# Improving an Antibody Fv Against a BolA Family Transcriptional Regulator

The target is a BolA family transcriptional regulator from Vitrella brassicaformis, and the binder is an antibody Fv, numbered sequentially along each chain.

Target sequence: MGPVYDAIERKLTEELSPTSLEIVDESAGHADHLGMQEEPHKFAGGETHFRIDVTSEMFEGLSRVKRHQLVYKILDEEIKNAIHAISINAQAPE

Starting antibody, the first parent sequence: VH: QVQLVQSGAEVKKPGSSVKVSCKASGGTFNKQSISWVRQAPGQGLEWMGRISPKYGTTNYAQKFQGRVTITADKSTSTAYMELSSLRSEDTAVYYCARKKDNQPLYGAGFSYWGQGTLVTVSS VL: DIQMTQSPSSVSASVGDRVTITCRASQGIDDALAWYQQTPGKAPKLLIYAASSLESGVPSRFSGSGSGTDFTLTISSLQPEDFATYYCQQSFILRWTFGPGTKVDIK

Computed backbone of the complex, before any changes:
């Protein structure tokens, strides 16, 4: 796994203590995306597209928007510096 | 309505362990986490960790990782905090605390506090 | 982890004064901030949660404001029973952290 994947895993584990966490690097299917061609220095690392499924108690009682905002804030550095597209499924435990 | 009653004061030697209890009454023990907060004499408040009895999950402050163990006994509505390898710097009042049942963890505060347990570590 | 700082570390004020205490977070925490009052020998008491929501039973002279990184607790007219130490605390992430406290002495 690459350094962006590792950072995502570490930060989400440390900050949310998830009961389940799945991180999928989907970058191979999106290598020629237009935005990447316009900012090649940002996307040179090759880890640019992720899907994240995360379950945490921190999400209990929060709106969908608030849950996504929380994940985005935790991953702010990775989103600014490497990730072009991210898909987040954030759930409270059942 | 929620009441948190803690075990009595303890005097411990360096290198030993202490286990403080926190019995909850009123409210719903299984549905809300219980946190532990300590305060050394003349010092500020320090969050140590929490347990969620509903999910069986724990979270610890980095400073205490490896030395603190927080557990819960649902049948007695009691949470426990055990701190090992005690040093004189661990002399403090130890509190248990809870948020209200109807709040998310995000943005909450501790509405309910135990009376505190003084743990003195001296040779 | 998110560090919290408070200013001032202490203040001396007279009954009736308006007292303002500030709290700063090391990163943005939106409105996920609580304020506590603690008198010597007693457990802390929650005053404010979610930056500005007054806890039940707390006198209206206490108010909270701010969002992001900068937060304020205001006591509009200081009373003799307000001699205490005040702590802020973030609840933006699961590892909650407290500020170092601000002591309010009544002259």
């Amino acid at each position: 796994m690459g350094p962006v994947y590792d950072a995502i895993e570490r930060k989400l584990t440390e900050e949310l203590s998830p009961t389940s966490l799945e991180i999928v690097d989907e970058s191979a299917g999106h290598a020629d995306h237009l935005g990447m061609q316009e900012e090649p220095h940002k996307f040179a690392g090759g880890e640019t597209h992720f899907r994240i499924d995360v379950t945490s108690e921190m999400f209990e009682g929060l709106s969908r928007v608030k849950r996504h905002q929380l994940v985005y804030k935790i991953l702010d550095e990775e989103i600014k510096n490497a990730i072009h597209a991210i898909s987040i499924n954030a759930q409270a435990p059942e | 309505q929620v009441q948190l009653v803690q075990s009595g004061a303890e005097v411990k030697k360096p290198g030993s362990s202490v286990k403080v209890s926190c019995k909850a009454s009123g409210g719903t023990f299984n549905k809300q986490s219980i946190s532990w907060v300590r305060q050394a004499p003349g010092q500020g408040l320090e969050w140590m960790g929490r347990i969620s009895p509903k999910y069986g999950t724990t979270n610890y402050a980095q400073k205490f990782q490896g030395r603190v163990t927080i557990t819960a006994d649902k049948s007695t509505s009691t949470a426990y905090m055990e701190l090992s390898s005690l040093r004189s710097e661990d002399t403090a009042v130890y509190y248990c605390a809870r948020k209200k049942d109807n709040q998310p963890l995000y943005g909450a505060g501790f509405s309910y506090w135990g009376q505190g347990t003084l743990v003195t570590v001296s040779s | 982890d998110i560090q919290m700082t408070q200013s001032p570390s202490s203040v001396s004020a007279s009954v009736g004064d308006r007292v303002t205490i500030t709290c700063r977070a090391s990163q943005g925490i939106d409105d996920a901030l609580a304020w506590y009052q603690q008198t010597p020998g007693k457990a802390p008491k929650l005053l404010i949660y979610a930056a500005s929501s007054l806890e039940s039973g707390v006198p209206s002279r206490f108010s909270g404001s701010g969002s992001g990184t900068d937060f304020t607790l205001t006591i509009s007219s200081l009373q003799p029973e307000d001699f205490a130490t005040y702590y802020c605390q973030q609840s933006f992430i699961l590892r909650w952290t407290f500020g170092p406290g601000t002591k309010v002495d009544i002259k």

Every structure and every binding outcome below is computed, not measured in a laboratory.

## 1. Light-chain Gly28Asp

This design replaces the glycine at light-chain position 28, in CDR-L1, with aspartate. Against the target, Gly28Asp makes for a predicted better binder, so the substitution is kept and joins the parent sequence. In the starting model, Gly28 has no side chain to offer and only grazes the target's Lys73. Asp28 lies against that lysine and forms a salt bridge with it, beside the one already made by light-chain Asp30. The likely reason for the gain is charge: an acidic side chain suits a basic residue on the target.

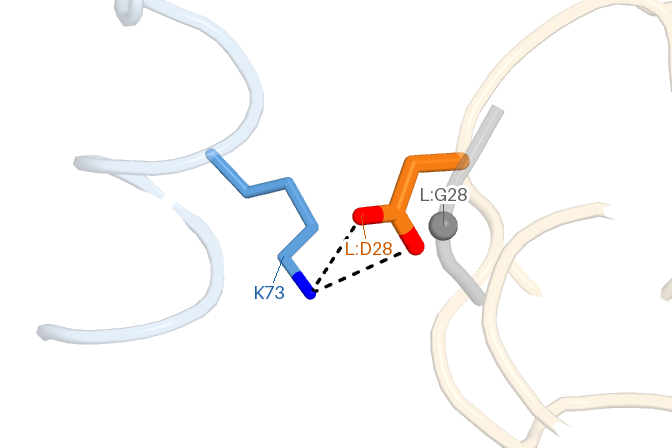
Light-chain Gly28Asp, with the old side chain in gray, the new one in orange and the target's Lys73 in blue. Each close-up shows one of several predicted models, with close polar atoms joined by dashes; the text follows the consensus of the predictions, so the two can differ.

## 2. Heavy-chain Leu105Gly

The next substitution is in CDR-H3, where heavy-chain Leu105 becomes glycine. The complex formed by the target and the binder bearing Leu105Gly is likely far looser than with the parent sequence, which stays unchanged. In the parent, the leucine side chain rests against the target's Glu57. With glycine, the model no longer places this residue reliably against the target, so no new contact can be read from it. A reasonable inference is that removing the whole side chain leaves too little nonpolar surface at this point in the interface.

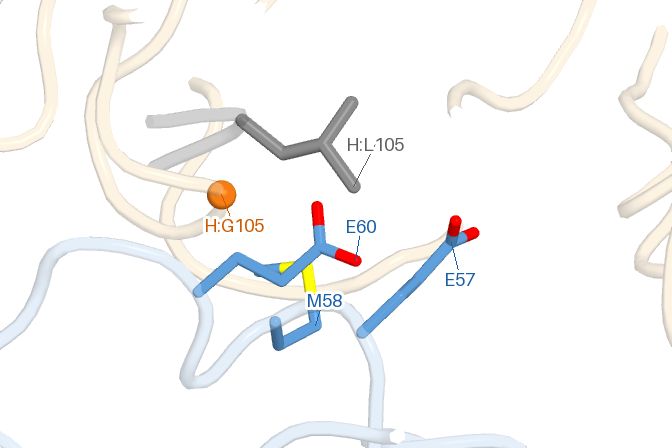
Heavy-chain Leu105Gly, shown with the target's Glu57, Met58 and Glu60.

## 3. Heavy-chain Tyr106Asp

One residue further along CDR-H3, this design exchanges heavy-chain Tyr106 for aspartate. With Tyr106Asp applied, binding to the target is presumably much reduced, and the parent sequence carries on without it. Tyr106 lies across the target's Met58, Leu62, Lys66 and Leu70, a largely nonpolar group with one basic member. The model gives no dependable placement for Asp106. An acid could in principle pair with Lys66, but it is small and charged, and it probably cannot replace the broad aromatic surface that tyrosine lays over the methionine and leucines.

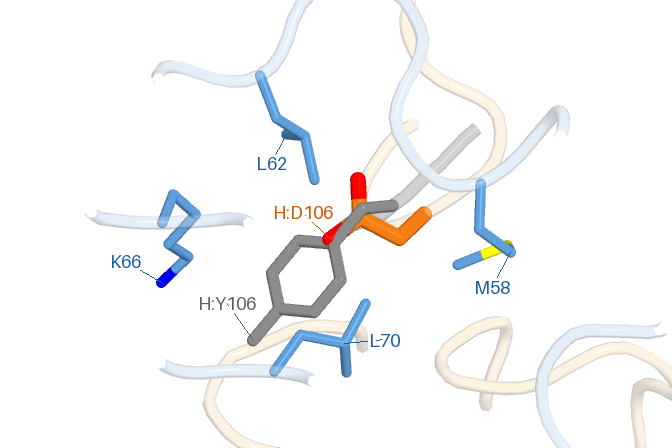
Heavy-chain Tyr106Asp, the variant laid onto the earlier design's pose, with the target's Met58, Leu62, Lys66 and Leu70.

## 4. Light-chain Ile93Leu

Attention moves to CDR-L3, where light-chain Ile93 becomes leucine, a side chain of the same size but a different shape. Ile93Leu, applied to this binder, yields a predicted tighter binder of the target, and the parent sequence now carries both Gly28Asp and Ile93Leu. Isoleucine touches only the target's Glu15. Leucine keeps that contact and also reaches Met58, Leu70 and Ile74. Nearby, heavy-chain Tyr106 gains an H-bond to Lys66, light-chain Leu94 settles against Leu16, and light-chain Arg95 forms a salt bridge with Glu15. Asp28 loses its close packing on Lys73. The gain probably reflects the wider nonpolar contact of Leu93, perhaps helped by these neighboring changes.

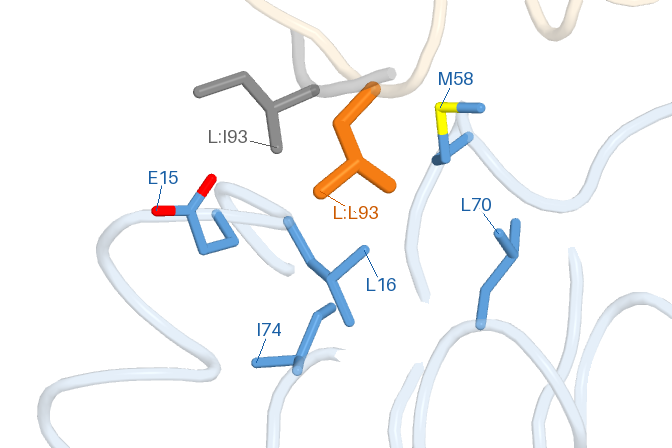
Light-chain Ile93Leu, shown with the target's Glu15, Leu16, Met58, Leu70 and Ile74.

## 5. Heavy-chain Ser52Asn

This design changes heavy-chain Ser52, in CDR-H2, to asparagine. Against the target, Ser52Asn makes for an essentially unchanged binder by prediction, and the parent sequence keeps its serine. Ser52 forms an H-bond to the target's Glu57, and Asn52 forms one too. The one recorded loss is elsewhere: heavy-chain Leu105 no longer packs against Glu57. Both side chains are polar and uncharged, which probably explains why one can stand in for the other beside this acidic residue.

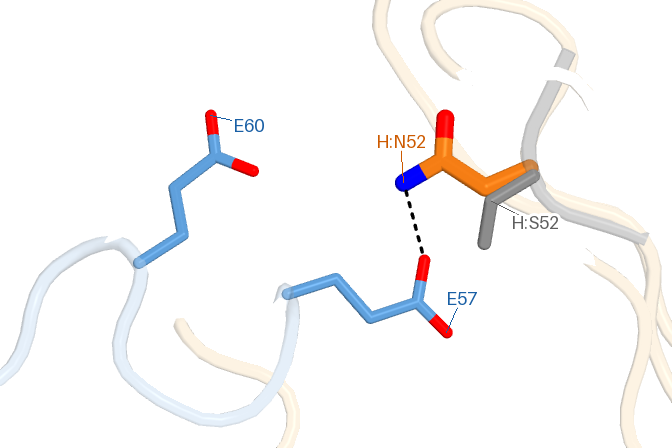
Heavy-chain Ser52Asn, shown with the target's Glu57 and Glu60.

## 6. Light-chain Leu93Val

Light-chain position 93 is tested again, this time with the leucine shortened to valine. The complex formed by the target and the binder bearing Leu93Val is likely looser than with the parent sequence, so Leu93 stays. Valine still meets the target's Glu15 and Ile74 but gives up Met58 and Leu70. Around it, Tyr106 loses its H-bond to Lys66, and Arg95 loses both its salt bridge with Glu15 and its H-bond to the backbone of Glu14. Asp28 regains packing on Lys73, and the backbones of Leu94 and Glu15 form an H-bond. The smaller side chain, though still nonpolar, probably covers too little of the target here.

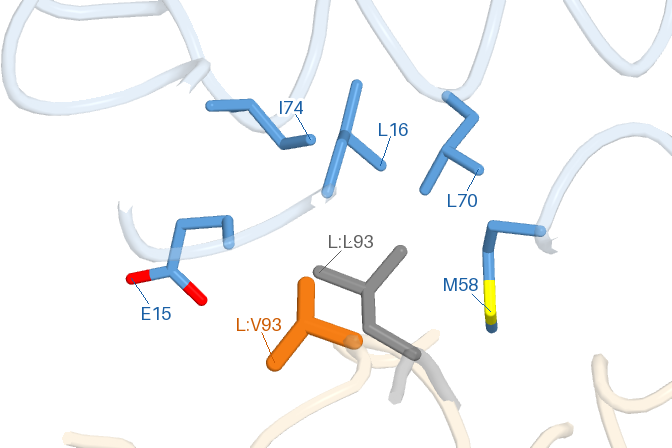
Light-chain Leu93Val, shown with the target's Glu15, Leu16, Met58, Leu70 and Ile74.

## 7. Light-chain Leu93Lys

At the same CDR-L3 position, this design puts a lysine in place of Leu93. With Leu93Lys applied, binding to the target is presumably far weaker, and the substitution is dropped. Lys93 does form a salt bridge with the target's Glu15, but it no longer touches Met58, Leu70 or Ile74. Tyr106 loses its H-bond to Lys66, Leu94 comes away from Leu16, and Arg95 loses its H-bond to the backbone of Glu14. Heavy-chain Tyr55 gains an H-bond to the backbone of Pro93. The new charge pair probably does not repay the loss of nonpolar contact.

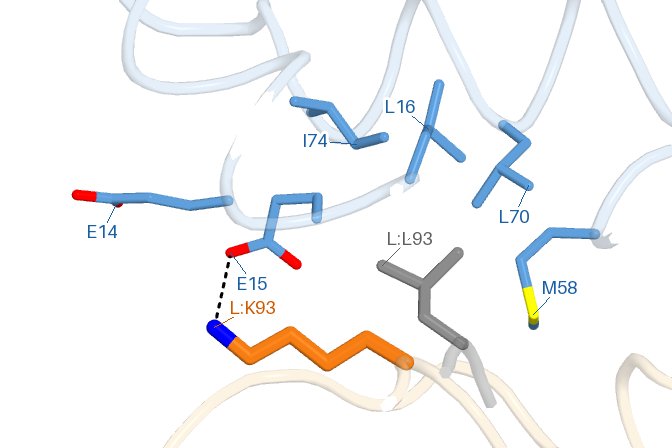
Light-chain Leu93Lys, shown with the target's Glu14, Glu15, Leu16, Met58, Leu70 and Ile74.

## 8. Light-chain Leu33Val

This substitution trims light-chain Leu33, in CDR-L1, to valine. Leu33Val, applied to this binder, yields a predicted binder of the target roughly equivalent to the parent sequence, which remains as it was. Neither side chain has a lasting contact with the target. The change is also mild, one nonpolar side chain for a slightly smaller one, so a similar result is unsurprising.

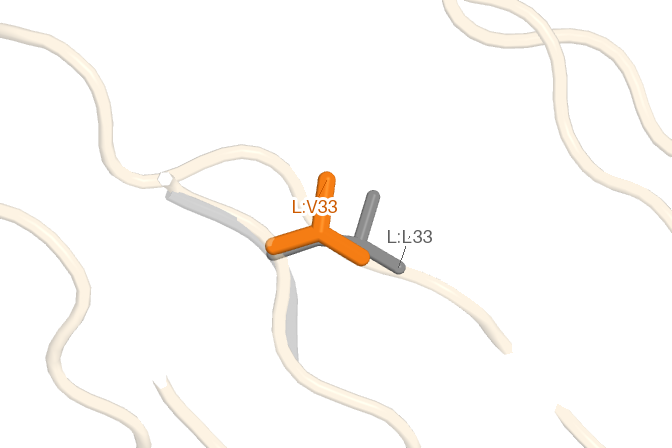
Light-chain Leu33Val, with no target residue close enough to be drawn.

## 9. Heavy-chain Gly56Arg

In CDR-H2, heavy-chain Gly56 becomes arginine, which adds a long, positively charged side chain. Against the target, Gly56Arg makes for a binder predicted to be about as good as before, and the parent sequence keeps glycine. Gly56 has no steady contact with the target, and neither does Arg56. Size and charge alone seem to bring little when the side chain does not settle on a partner.

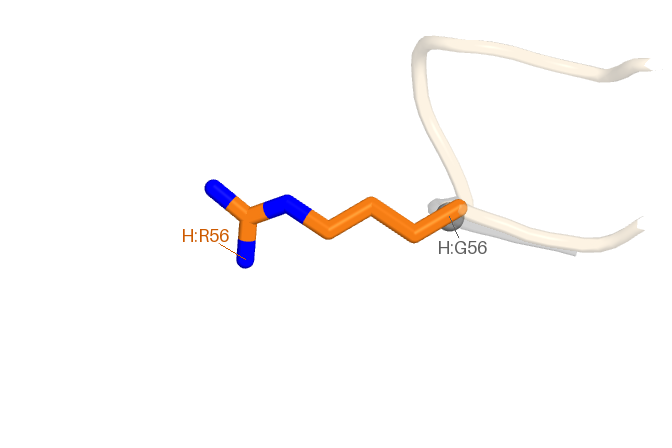
Heavy-chain Gly56Arg, with no target residue close enough to be drawn.

## 10. Heavy-chain Thr57Asn

The neighboring CDR-H2 residue, heavy-chain Thr57, is changed to asparagine. The complex formed by the target and the binder bearing Thr57Asn is likely little different from the one made by the parent sequence, which is retained. Thr57 forms an H-bond to the target's Glu57, and Asn57 does the same. The binder and target residues happen to share a number here. As both binder side chains are polar and can form H-bonds, the exchange probably preserves the local chemistry.

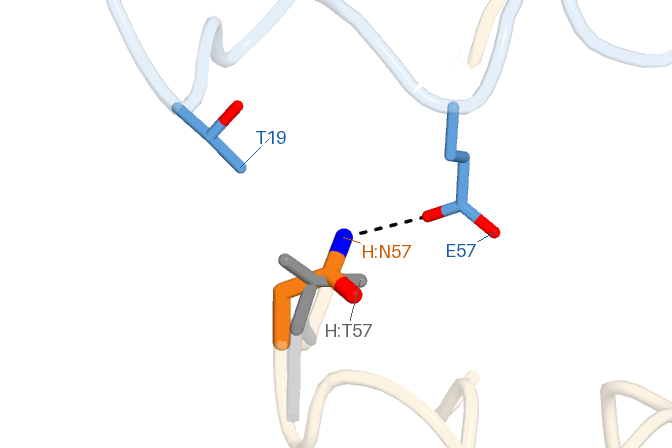
Heavy-chain Thr57Asn, shown with the target's Thr19 and Glu57.

## 11. Heavy-chain Asn59Tyr

Also in CDR-H2, this design replaces heavy-chain Asn59 with the much larger tyrosine. With Asn59Tyr applied, binding to the target is presumably reduced, and asparagine stays in the parent sequence. Asn59 forms an H-bond to the target's Ser17. Tyr59 instead packs against Ser17 and Glu57, without that H-bond. On the light chain, Leu93 loses contact with Leu70, while Arg95 loses its salt bridge with Glu15 and its H-bond to the backbone of Glu14. The bulkier ring may disturb the fit, since the added contact comes with losses on the other chain.

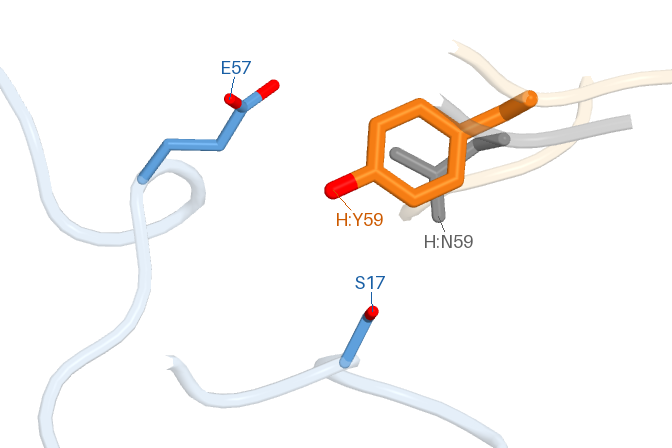
Heavy-chain Asn59Tyr, shown with the target's Ser17 and Glu57.

## 12. Heavy-chain Tyr55Met

Here heavy-chain Tyr55, another CDR-H2 residue, becomes methionine. Tyr55Met, applied to this binder, yields a predicted binder of the target on a par with the parent sequence, and the tyrosine is kept. Tyr55 packs on the target's Glu57 and Pro93 and forms an H-bond to Glu60. Met55 holds on to Pro93 and picks up Thr19, but loses the other two partners. The nonpolar contact that remains, together with the new one, may roughly offset the missing H-bond.

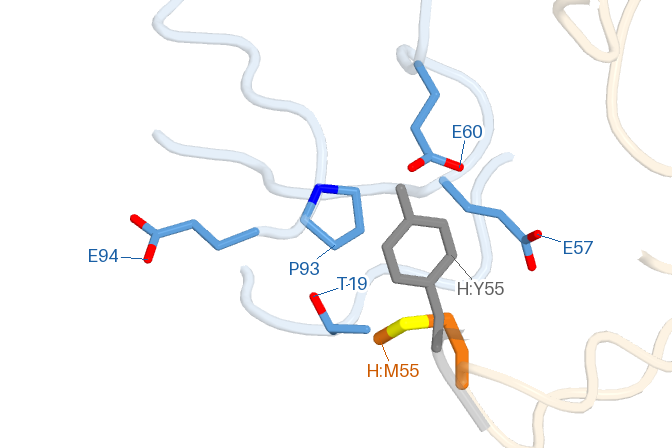
Heavy-chain Tyr55Met, shown with the target's Thr19, Glu57, Glu60, Pro93 and Glu94.

## 13. Light-chain Asp30Ser

Back in CDR-L1, light-chain Asp30 is exchanged for serine, which removes its negative charge. Against the target, Asp30Ser makes for a binder with nearly the same predicted strength, and the parent sequence retains aspartate. Asp30 forms salt bridges with the target's Lys66 and Lys73. Ser30 keeps only an H-bond to Lys73. The charge may be dispensable because Asp28, close by on the same loop, can still pair with Lys73.

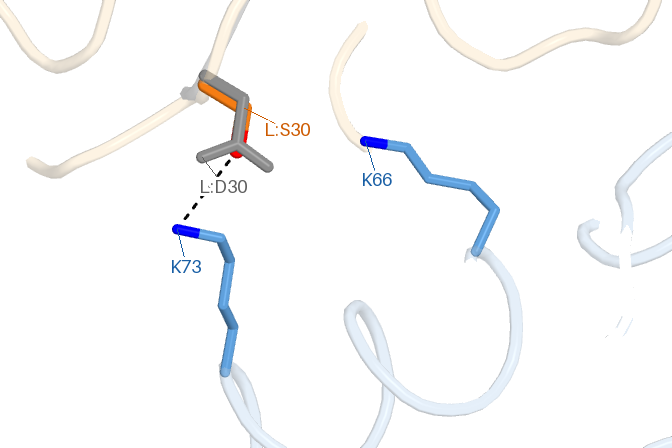
Light-chain Asp30Ser, shown with the target's Lys66 and Lys73.

## 14. Heavy-chain Thr57Leu

Heavy-chain Thr57 comes up again, now changed to leucine, which cannot form a side-chain H-bond. The complex formed by the target and the binder bearing Thr57Leu is likely about as tight as with the parent sequence, and threonine remains. The H-bond to the target's Glu57 disappears, and Leu57 packs on Ser17 instead. Tyr55 also loses its H-bond to Glu60. The contacts alone would suggest a weaker complex, so they do not fully explain the result; the new packing may compensate in part.

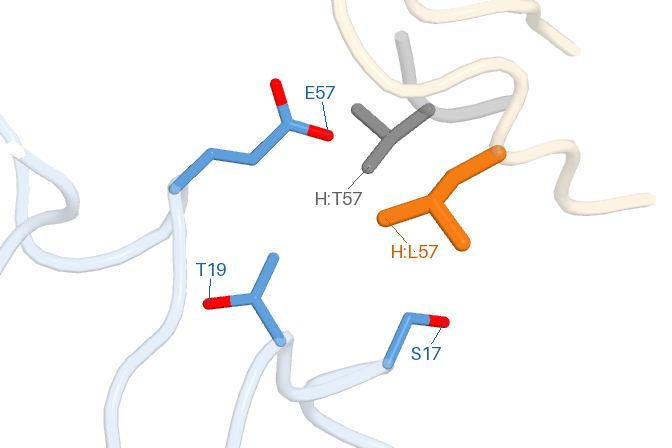
Heavy-chain Thr57Leu, shown with the target's Ser17, Thr19 and Glu57.

## 15. Light-chain Leu93Gln

This design returns to light-chain position 93 in CDR-L3 and installs glutamine, which is polar but uncharged. With Leu93Gln applied, binding to the target is presumably weakened, and Leu93 is retained. Gln93 packs on the target's Glu15 and forms an H-bond to it, but abandons Met58, Leu70 and Ile74. Light-chain Gln27 gains an H-bond to Glu15, and Asp28 packs on Lys73 again. Against that, heavy-chain Leu105 leaves Met58, Leu94 leaves Leu16, and Arg95 loses its salt bridge with Glu15. A polar side chain is probably a poor match for the nonpolar target residues that leucine covers.

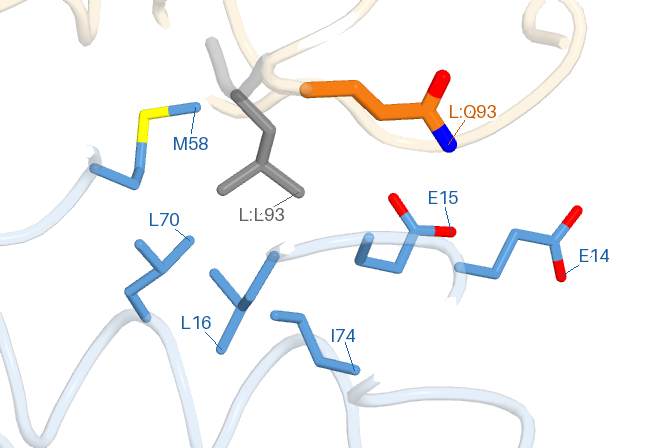
Light-chain Leu93Gln, shown with the target's Glu14, Glu15, Leu16, Met58, Leu70 and Ile74.

## 16. Light-chain Asp30Thr

Light-chain Asp30 is tried once more, with threonine in its place. Asp30Thr, applied to this binder, yields a predicted binder of the target much like the parent sequence, which is left unaltered. The salt bridges from Asp30 to the target's Lys66 and Lys73 are gone, and Thr30 simply packs on Lys73. As with serine at this position, the nearby Asp28 may supply enough negative charge for Lys73.

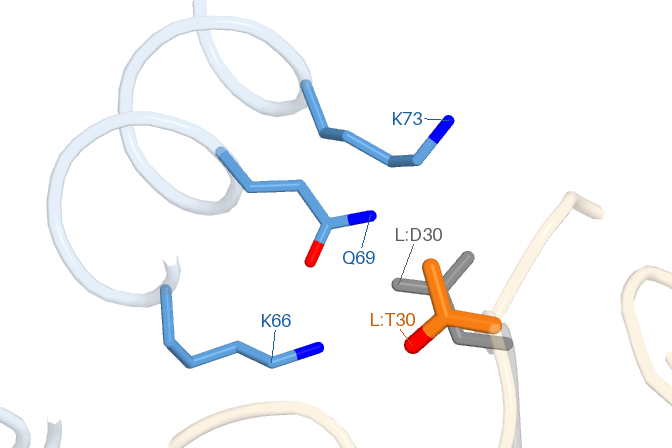
Light-chain Asp30Thr, shown with the target's Lys66, Gln69 and Lys73.

## 17. Heavy-chain Tyr106Pro

In CDR-H3, heavy-chain Tyr106 now becomes proline, a compact nonpolar residue. Against the target, Tyr106Pro makes for a predicted worse binder, so the parent sequence keeps its tyrosine. Tyr106 packs on the target's Met58, Leu62, Lys66 and Leu70 and forms an H-bond to Lys66. Pro106 still touches Met58 and Leu62 but loses both contacts with Lys66 and the packing on Leu70. Light-chain Leu93 also loses Leu70. Proline is nonpolar but small, and it probably cannot cover the area that the aromatic ring does.

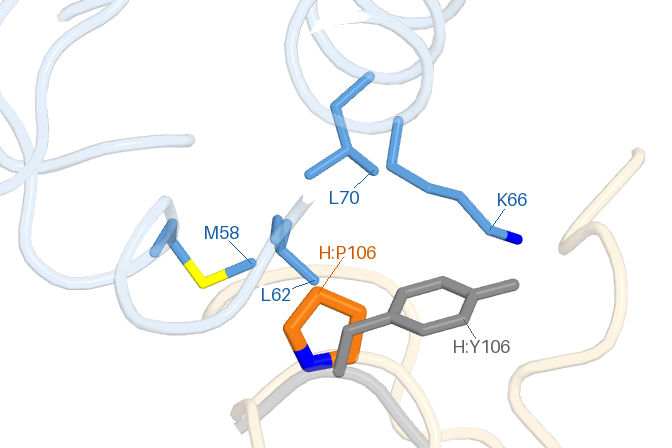
Heavy-chain Tyr106Pro, shown with the target's Met58, Leu62, Lys66 and Leu70.

## The best design

The overall best is the starting antibody with two light-chain substitutions, Gly28Asp and Ile93Leu. It is predicted to bind far better than the starting design.

Final antibody sequence: VH: QVQLVQSGAEVKKPGSSVKVSCKASGGTFNKQSISWVRQAPGQGLEWMGRISPKYGTTNYAQKFQGRVTITADKSTSTAYMELSSLRSEDTAVYYCARKKDNQPLYGAGFSYWGQGTLVTVSS VL: DIQMTQSPSSVSASVGDRVTITCRASQDIDDALAWYQQTPGKAPKLLIYAASSLESGVPSRFSGSGSGTDFTLTISSLQPEDFATYYCQQSFLLRWTFGPGTKVDIK

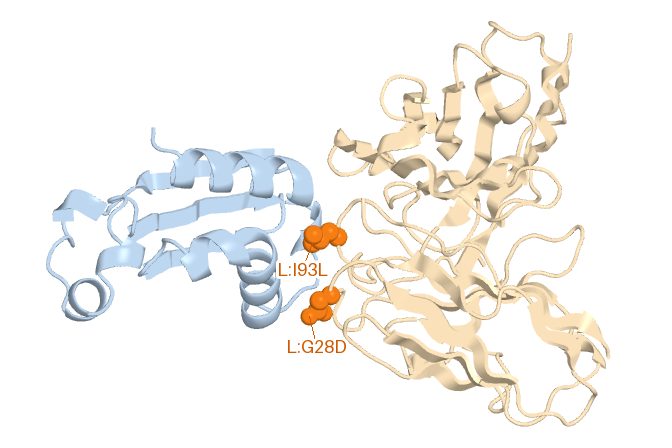
The whole final complex, with the target in pale blue, the binder in pale orange and the side chains that differ from the start as orange spheres.

## What this target wants from a binder

The predictions favor a nonpolar center with polar and charged contacts around it. At light-chain position 93, leucine is the best of the side chains tried. It reaches the target's Met58, Leu70 and Ile74, while isoleucine and valine cover less, and glutamine and lysine give up those three contacts even as they engage Glu15. At heavy-chain position 106, tyrosine is favored for its broad aromatic surface; proline is too small, and aspartate fares worse still. Heavy-chain Leu105 also appears important, though glycine is the only replacement tested.

At the edge, an acidic residue at light-chain position 28 suits the target's Lys73. With Asp28 in place, position 30 tolerates serine or threonine. Heavy-chain Asn59 is preferred to a bulky tyrosine. Heavy-chain positions 52, 55 and 57 accept the replacements tried with little predicted change, as do light-chain position 33 and heavy-chain position 56, which lack steady target contacts.

The predictions therefore advise against trading the nonpolar contacts at light-chain position 93 for a single polar or charged one, and against shrinking the CDR-H3 side chains at the center. Whether any of these antibodies binds in reality remains to be tested.